Edits to a minibinder against a Rhabdothermincola MOSC domain-containing protein

Target sequence: MTTAGGDRPEGTGGEDLLGVHLERIRQAPADHGIVELVVRRPAVDQREVLDEAQLDIASGLVGDSWSTRSSSRRPEGPDPDRQLTLVSARVMELLAGPRDRWPEAGDQLYVDLDLSEANLPPGSRLAIGETLIEITAQPHRGCAKFSRRFGADAVRLVNSPIGCALRLRGVNARVVRGGAIRRGDTISKA

Starting binder sequence: MDFKNFDKEDLETLEIMASILQNFLIDVKKASPKLRKELYEEFMDDQDELMKDIEKRQEKRKQ

This is the structural model for those sequences.
């Protein structure tokens, strides 16, 4: 990644701005975070930013296209272990900048929470209001579509060893207990 | 593929393809048989899409 705009930090000559962003990402809350954005994807390339949504064990985020997906490659229906995706708000600040671009990532929950594997190994549970979700083992990686939206540097970063350890692309989860969630809710280890 | 028309953007696409391959290998080694099949299919779709992106750019450059 190249530094743009003639940035001249005093006394930090060769320091990498990426390293500053990664440190900020590592400092996200480990236990009690915030749901910063909720996005529903009712159809291909459609995004709805919501103040309130419903989580359901069978359908995931209600009205999202996950529950209606079908594929000849998966005739039994959508993958329950990819029902819901979360991504770090601090990562989205780095990759996309302003919040109005965040929905382009295609994730549903944008959270200020440390999503690293060390903090939230698969099987970890998170409460949002009265709802409960579980982090699954299904990996969430940068792909061709992600690269078209955020570019080559972003995909290399999220797929790098450190990007995978910090889960910079995000995590998959499933709904364990349904209910309402709202932008601004606390998201906490259960 | 026309290497005379192969440029920096095409090289960046190949680098993306390589990063996806690296993660596929890591993930597939840990995966159940069912997940391996899904990972393989996703990997192949990504590689095909990215190679088509290179081919499209090269075709446009010929015009």
């Amino acid at each position: 990644m190249t530094t743009a705009g003639g940035d001249r930090p005093e006394g930090t000559g060769g320091e990498d701005l990426l390293g500053v962003h990664l440190e900020r990402i590592r400092q996200a809350p480990a236990d009690h975070g915030i749901v910063e954005l909720v996005v529903r994807r009712p159809a291909v390339d459609q995004r709805e930013v919501l103040d309130e949504a419903q989580l359901d064990i069978a359908s995931g985020l209600v009205g999202d296209s996950w529950s209606t997906r079908s594929s000849s490659r998966r005739p039994e229906g959508p993958d329950p272990d990819r029902q819901l995706t979360l991504v770090s708000a601090r990562v989205m600040e780095l990759l996309a900048g302003p919040r109005d671009r965040w929905p382009e990532a295609g994730d549903q929950l944008y959270v200020d929470l440390d999503l690293s594997e060390a903090n939230l190994p698969p099987g970890s549970r998170l409460a949002i209001g009265e709802t409960l979700i579980e982090i699954t083992a299904q990996p969430h990686r940068g792909c061709a579509k992600f690269s078209r939206r955020f570019g080559a540097d972003a995909v290399r970063l999220v797929n790098s060893p450190i990007g995978c350890a910090l889960r910079l692309r995000g995590v998959n989860a499933r709904v364990v207990r349904g209910g309402a969630i709202r932008r601004g809710d606390t998201i906490s280890k259960a | 593929m026309d290497f005379k028309n192969f440029d920096k953007e095409d090289l960046e696409t190949l680098e993306i393809m390589a990063s996806i391959l690296q993660n596929f290998l890591i993930d597939v080694k840990k995966a159940s048989p069912k997940l391996r099949k899904e990972l393989y299919e996703e990997f192949m779709d990504d590689q095909d899409e990215l190679m088509k992106d290179i081919e499209k750019r090269q075709e446009k450059r010929k015009q």

All structures and outcomes below are computed predictions, and none was checked by experiment.

Step 1. Glu12Asp in helix 1 and Glu38Ile in helix 2 left predicted affinity essentially unchanged from the starting design, which remained the incumbent. Asp12 settled against target Ala152. Ile38 removed a repulsion from target Asp79 but gave up a salt bridge to target Arg74, effects that may have offset each other.

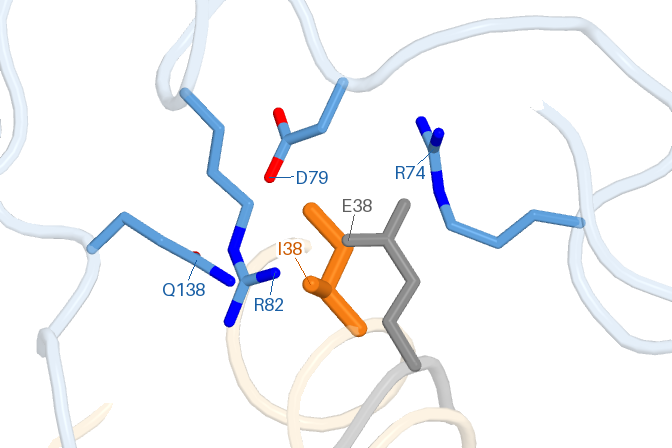
Glu38Ile near target Arg74, Asp79, Arg82 and Gln138, with the old side chain gray, the new one orange and target residues blue. Throughout, dashed lines are the polar contacts of just the one model drawn; the discussion ignores those that don't recur across predictions.

Step 2. The calculation did not distinguish Glu42Met with Glu49Ala from the incumbent, and neither was kept. These helix 2 edits removed salt bridges to target Arg82 and Arg148, respectively. Met42 still lay against Arg82, while Ala49 only grazed its neighbors. Neither ion pair appeared essential.

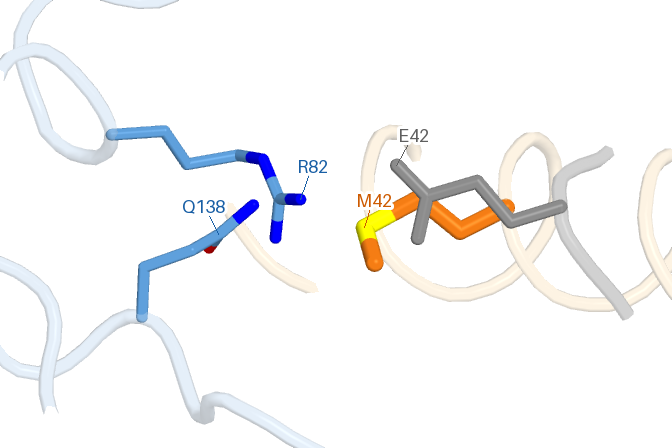
Glu42Met beside target Arg82 and Gln138.

Step 3. Ser19Ala and Leu25Ile, both in helix 1, came out level with the incumbent in the prediction and were dropped. Removing the serine hydroxyl cost a hydrogen bond to target Asn159, although binder Asn23 formed one to target Arg141 in place of its own bond to Asn159. Neither side chain at position 25 made lasting contact with the target.

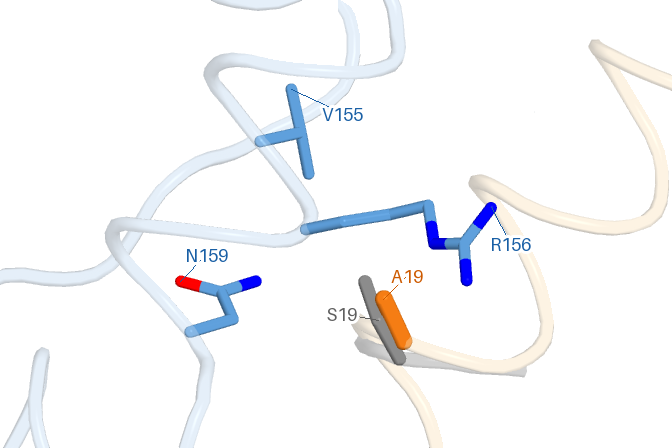
Ser19Ala beside target Val155, Arg156 and Asn159.

Step 4. With Glu41Asp and Asp53Glu, predicted affinity held steady and the incumbent stood. The shorter Asp41 added a salt bridge to target Arg73, and the longer Glu53 kept the one to target Arg148. Either acid seemed acceptable at these helix 2 positions.

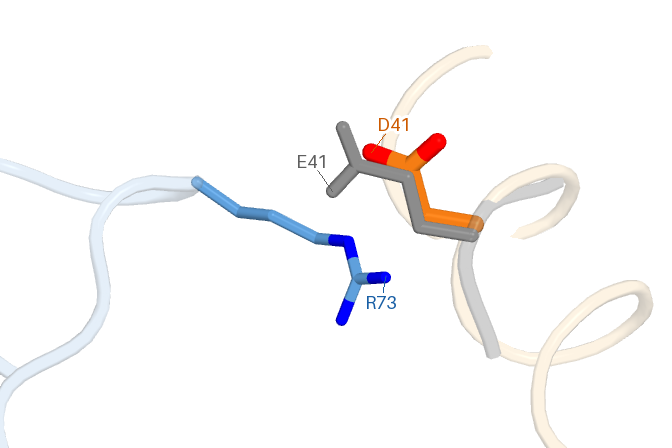
Glu41Asp beside target Arg73.

Step 5. Glu12Gly with Asp53Pro was disfavored by the calculation and discarded. Gly12 lost a marginal contact with target Ala152, and Pro53 lost the salt bridge to target Arg148. Both residues also tend to destabilize helices, so the cost could have been conformational as well as electrostatic.

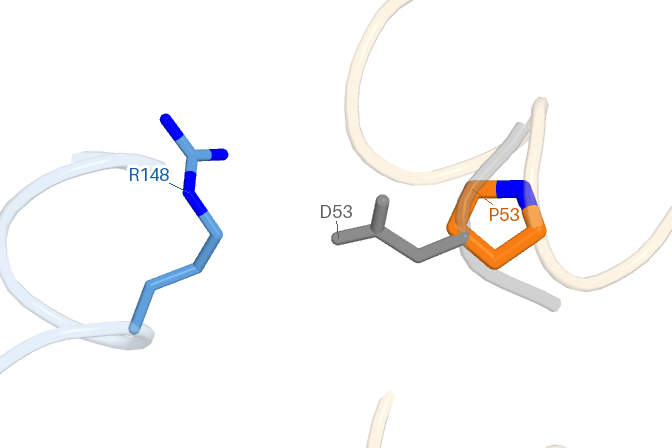
Asp53Pro near target Arg148.

Step 6. Predicted affinity rose with Glu38Ser and Glu42Lys, and this design became the incumbent. Ser38 exchanged the salt bridge to target Arg74 and the repulsion from target Asp79 for a hydrogen bond to target Gln138. Lys42 rested against target Arg82 without the former ion pair. A small polar residue may suit the mixed charges around position 38, but the two edits were not tested separately.

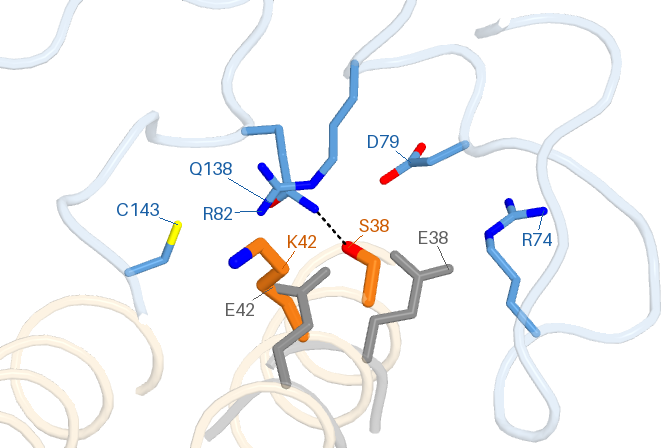
Glu38Ser and Glu42Lys among target Arg74, Asp79, Arg82, Gln138 and Cys143.

Step 7. Asp27Val with Glu41Tyr came out far behind in the prediction and was rejected. Val27, in helix 1, contacted target Pro139 but could not replace the salt bridge to target Arg141. Tyr41 stayed against target Arg73 while losing the ion pair with target Arg74. Removing two acids from this arginine-rich surface plausibly contributed to the loss.

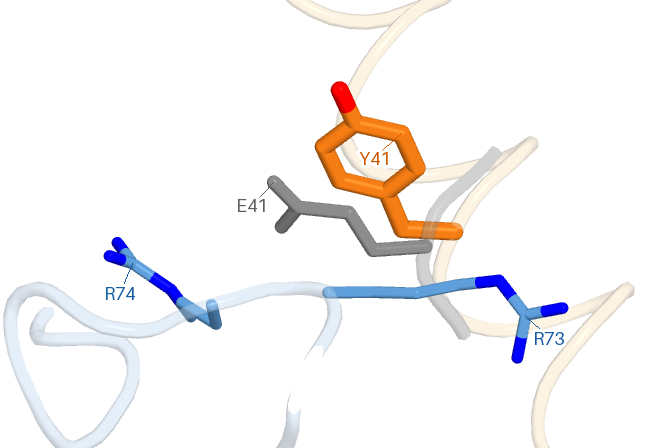
Glu41Tyr near target Arg73 and Arg74.

Step 8. For Asp27Glu with Asp46Gly, predicted affinity was much lower, and the incumbent was retained. Glu27 preserved the salt bridge to target Arg141 and added contact with target Pro139. Position 46 went from brushing target Cys143 and Ala144 to brushing Ala144 alone. These contacts hardly explained so large a drop, though glycine may have loosened helix 2.

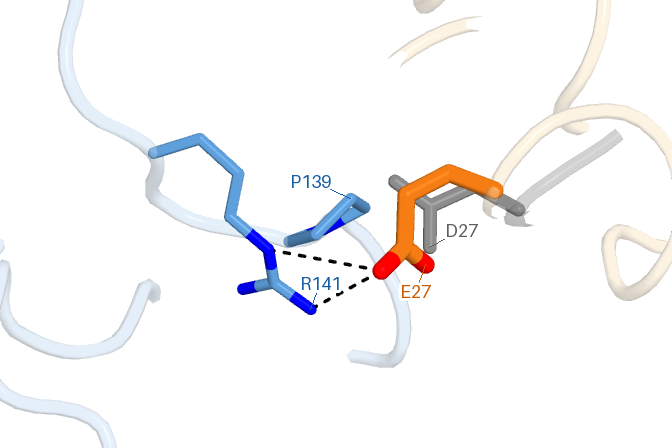
Asp27Glu beside target Pro139 and Arg141.

Step 9. Ser19Tyr and Met44Asp came out behind in the prediction and were not adopted. Tyr19 traded the hydrogen bond to target Asn159 for one to target Arg156 and lay across target Val155. Asp44 touched target Arg73, as methionine had, without forming a salt bridge. The ring may have been too bulky for its site, but the contacts identified no clear cause.

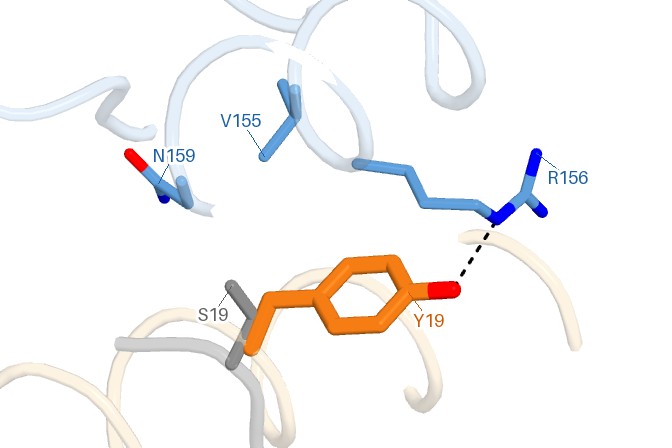
Ser19Tyr beside target Val155, Arg156 and Asn159.

Step 10. The calculation favored Asn23Thr with Glu49Met, giving a new incumbent. Thr23 replaced a hydrogen bond to the backbone of target Asn159 with packing against that residue and target Arg141. Met49 gave up the salt bridge to target Arg148 but lay along target Ala144, Lys145 and Arg148. Its flexible, nonpolar chain may complement the aliphatic parts of those residues, although its share of the gain was not isolated.

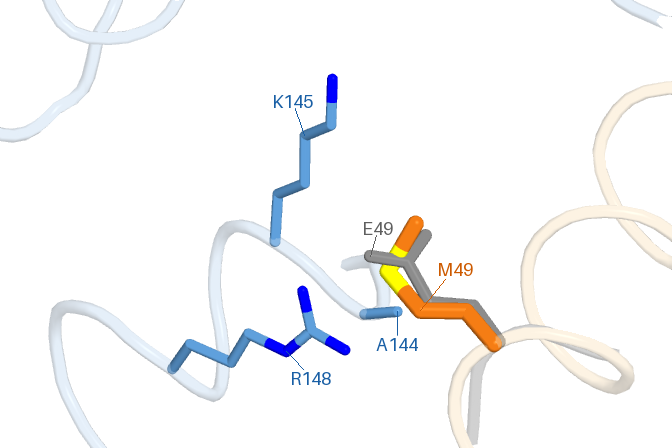
Glu49Met beside target Ala144, Lys145 and Arg148.

Step 11. Ile16Ala with Ser19Ala made no appreciable difference to predicted affinity, so the incumbent stayed. Ala16 lost contact with target Ser147 but still met target Ala152. Ala19 fitted against target Val155 and Arg156 and hydrogen-bonded to target Asn159 through its backbone, which may have made the hydroxyl dispensable.

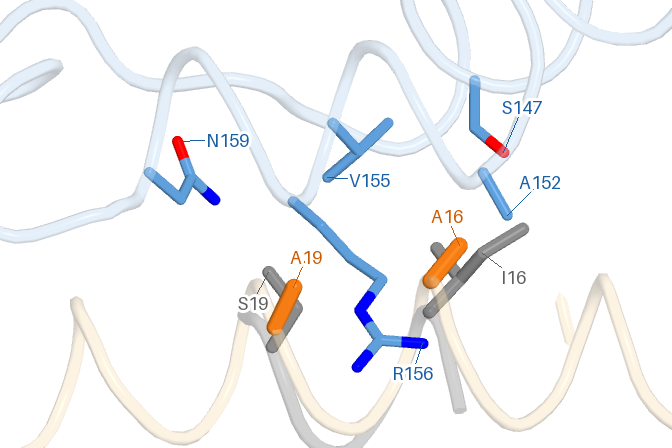
Ser19Ala and Ile16Ala beside target Ser147, Ala152, Val155, Arg156 and Asn159.

Step 12. Predicted affinity fell with Glu15Phe and Glu41Lys, and both were discarded. Phe15, in helix 1, retained only a glancing contact in place of the salt bridge to target Arg156. Lys41 lost the contact with target Arg73 and the ion pair with target Arg74, consistent with repulsion between like charges.

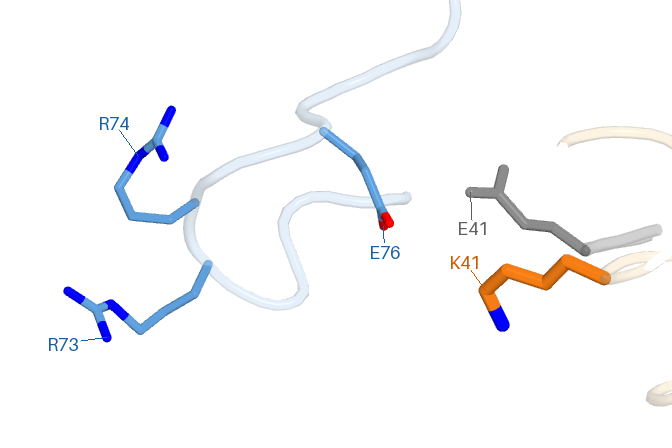
Glu41Lys near target Arg73, Arg74 and Glu76.

Step 13. Ser19Ala with Asp27Tyr was strongly disfavored by the calculation, leaving the incumbent in place. Ala19 lost the hydrogen bond to target Asn159. Tyr27 lay against target Pro139, Arg141 and Cys164 but forfeited the salt bridge to Arg141, and binder Asp46 lost its hold on target Ala144. Since Ala19 had been tolerated in steps 3 and 11, the tyrosine was the likelier cause.

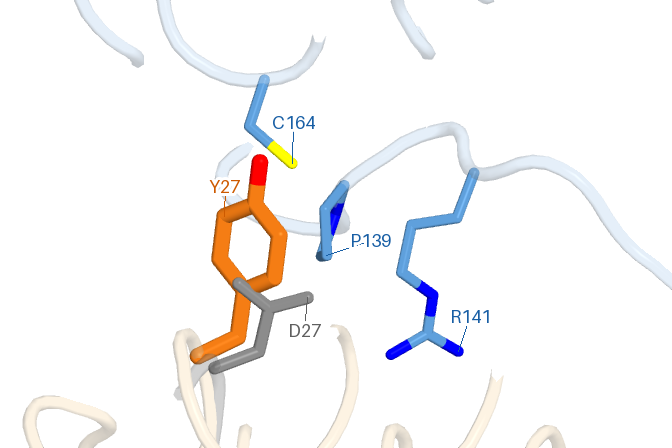
Asp27Tyr beside target Pro139, Arg141 and Cys164.

Step 14. Ser19Ala with Lys42Asp came out ahead in the prediction and became the incumbent. Ala19 sat against target Arg156, with its backbone taking over the hydrogen bond to target Asn159. Asp42 restored a salt bridge to target Arg82, where lysine had placed a like charge. The earlier neutral results with Ala19 pointed to Asp42 as the main contributor, without proving it.

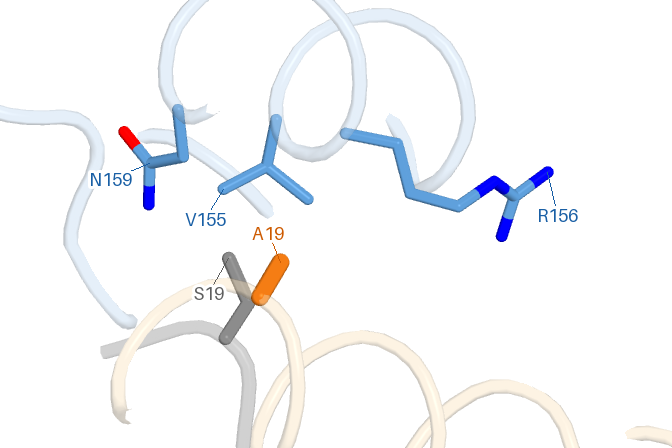
Ser19Ala beside target Val155, Arg156 and Asn159.

Step 15. Predicted affinity was higher with Thr23Gly and Asp27Tyr, and both were kept. Gly23 relinquished threonine's packing against target Arg141 and Cys164 and scarcely reached target Asn159. Tyr27 lay against target Pro139 and Cys164 and lost the salt bridge to Arg141, which now paired with binder Asp46 and Asp42. This design differed from that of step 13 only by Gly23 and Asp42. Glycine may have made room for the ring one helical turn away, while the helix 2 acids compensated for the missing charge.

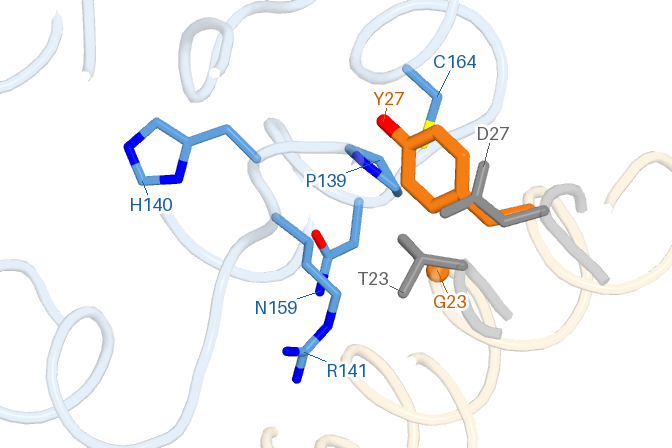
Asp27Tyr and Thr23Gly among target Pro139, His140, Arg141, Asn159 and Cys164.

The step 15 design was the best overall, far ahead of the start in the prediction and with a confidently modelled interface. It carried Ser19Ala, Asn23Gly, Asp27Tyr, Glu38Ser, Glu42Asp and Glu49Met.

Final binder sequence: MDFKNFDKEDLETLEIMAAILQGFLIYVKKASPKLRKSLYEDFMDDQDMLMKDIEKRQEKRKQ

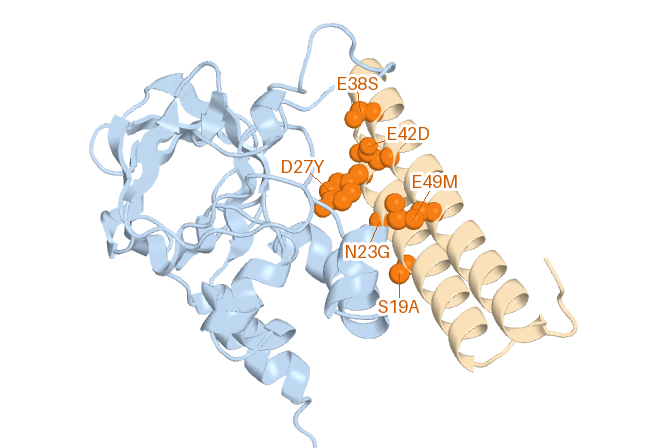
The final complex, with the target pale blue, the binder pale orange and side chains that differ from the start as orange spheres.

Taken together, the predictions favor a binder that meets this target's arginines with acids. In the final model, binder Glu15 paired with target Arg156, Glu41 and Asp45 with Arg73, Asp42 with Arg82 and Arg141, Asp46 with Arg141, and Asp53 with Arg148. Binder Asp46 also hydrogen-bonded to the backbone of target Ala144.

Between these charges, the predictions favor nonpolar packing: binder Ile16 near target Ala152, Ile20 on Cys143, Ile26 on Pro161, Leu35 and Leu39 on Pro139, and Met49 and Leu50 on Ala144. Small residues suited binder positions 19 and 38, the latter with a hydroxyl for target Gln138. At position 27, the calculation favored tyrosine only alongside Gly23 and Asp42, and aspartate otherwise appeared the safer choice.

The predictions argue against removing the acids at binder positions 15 and 41, a bulky residue at 19, glycine at 46 and proline at 53, although each of these was tested only together with a second edit.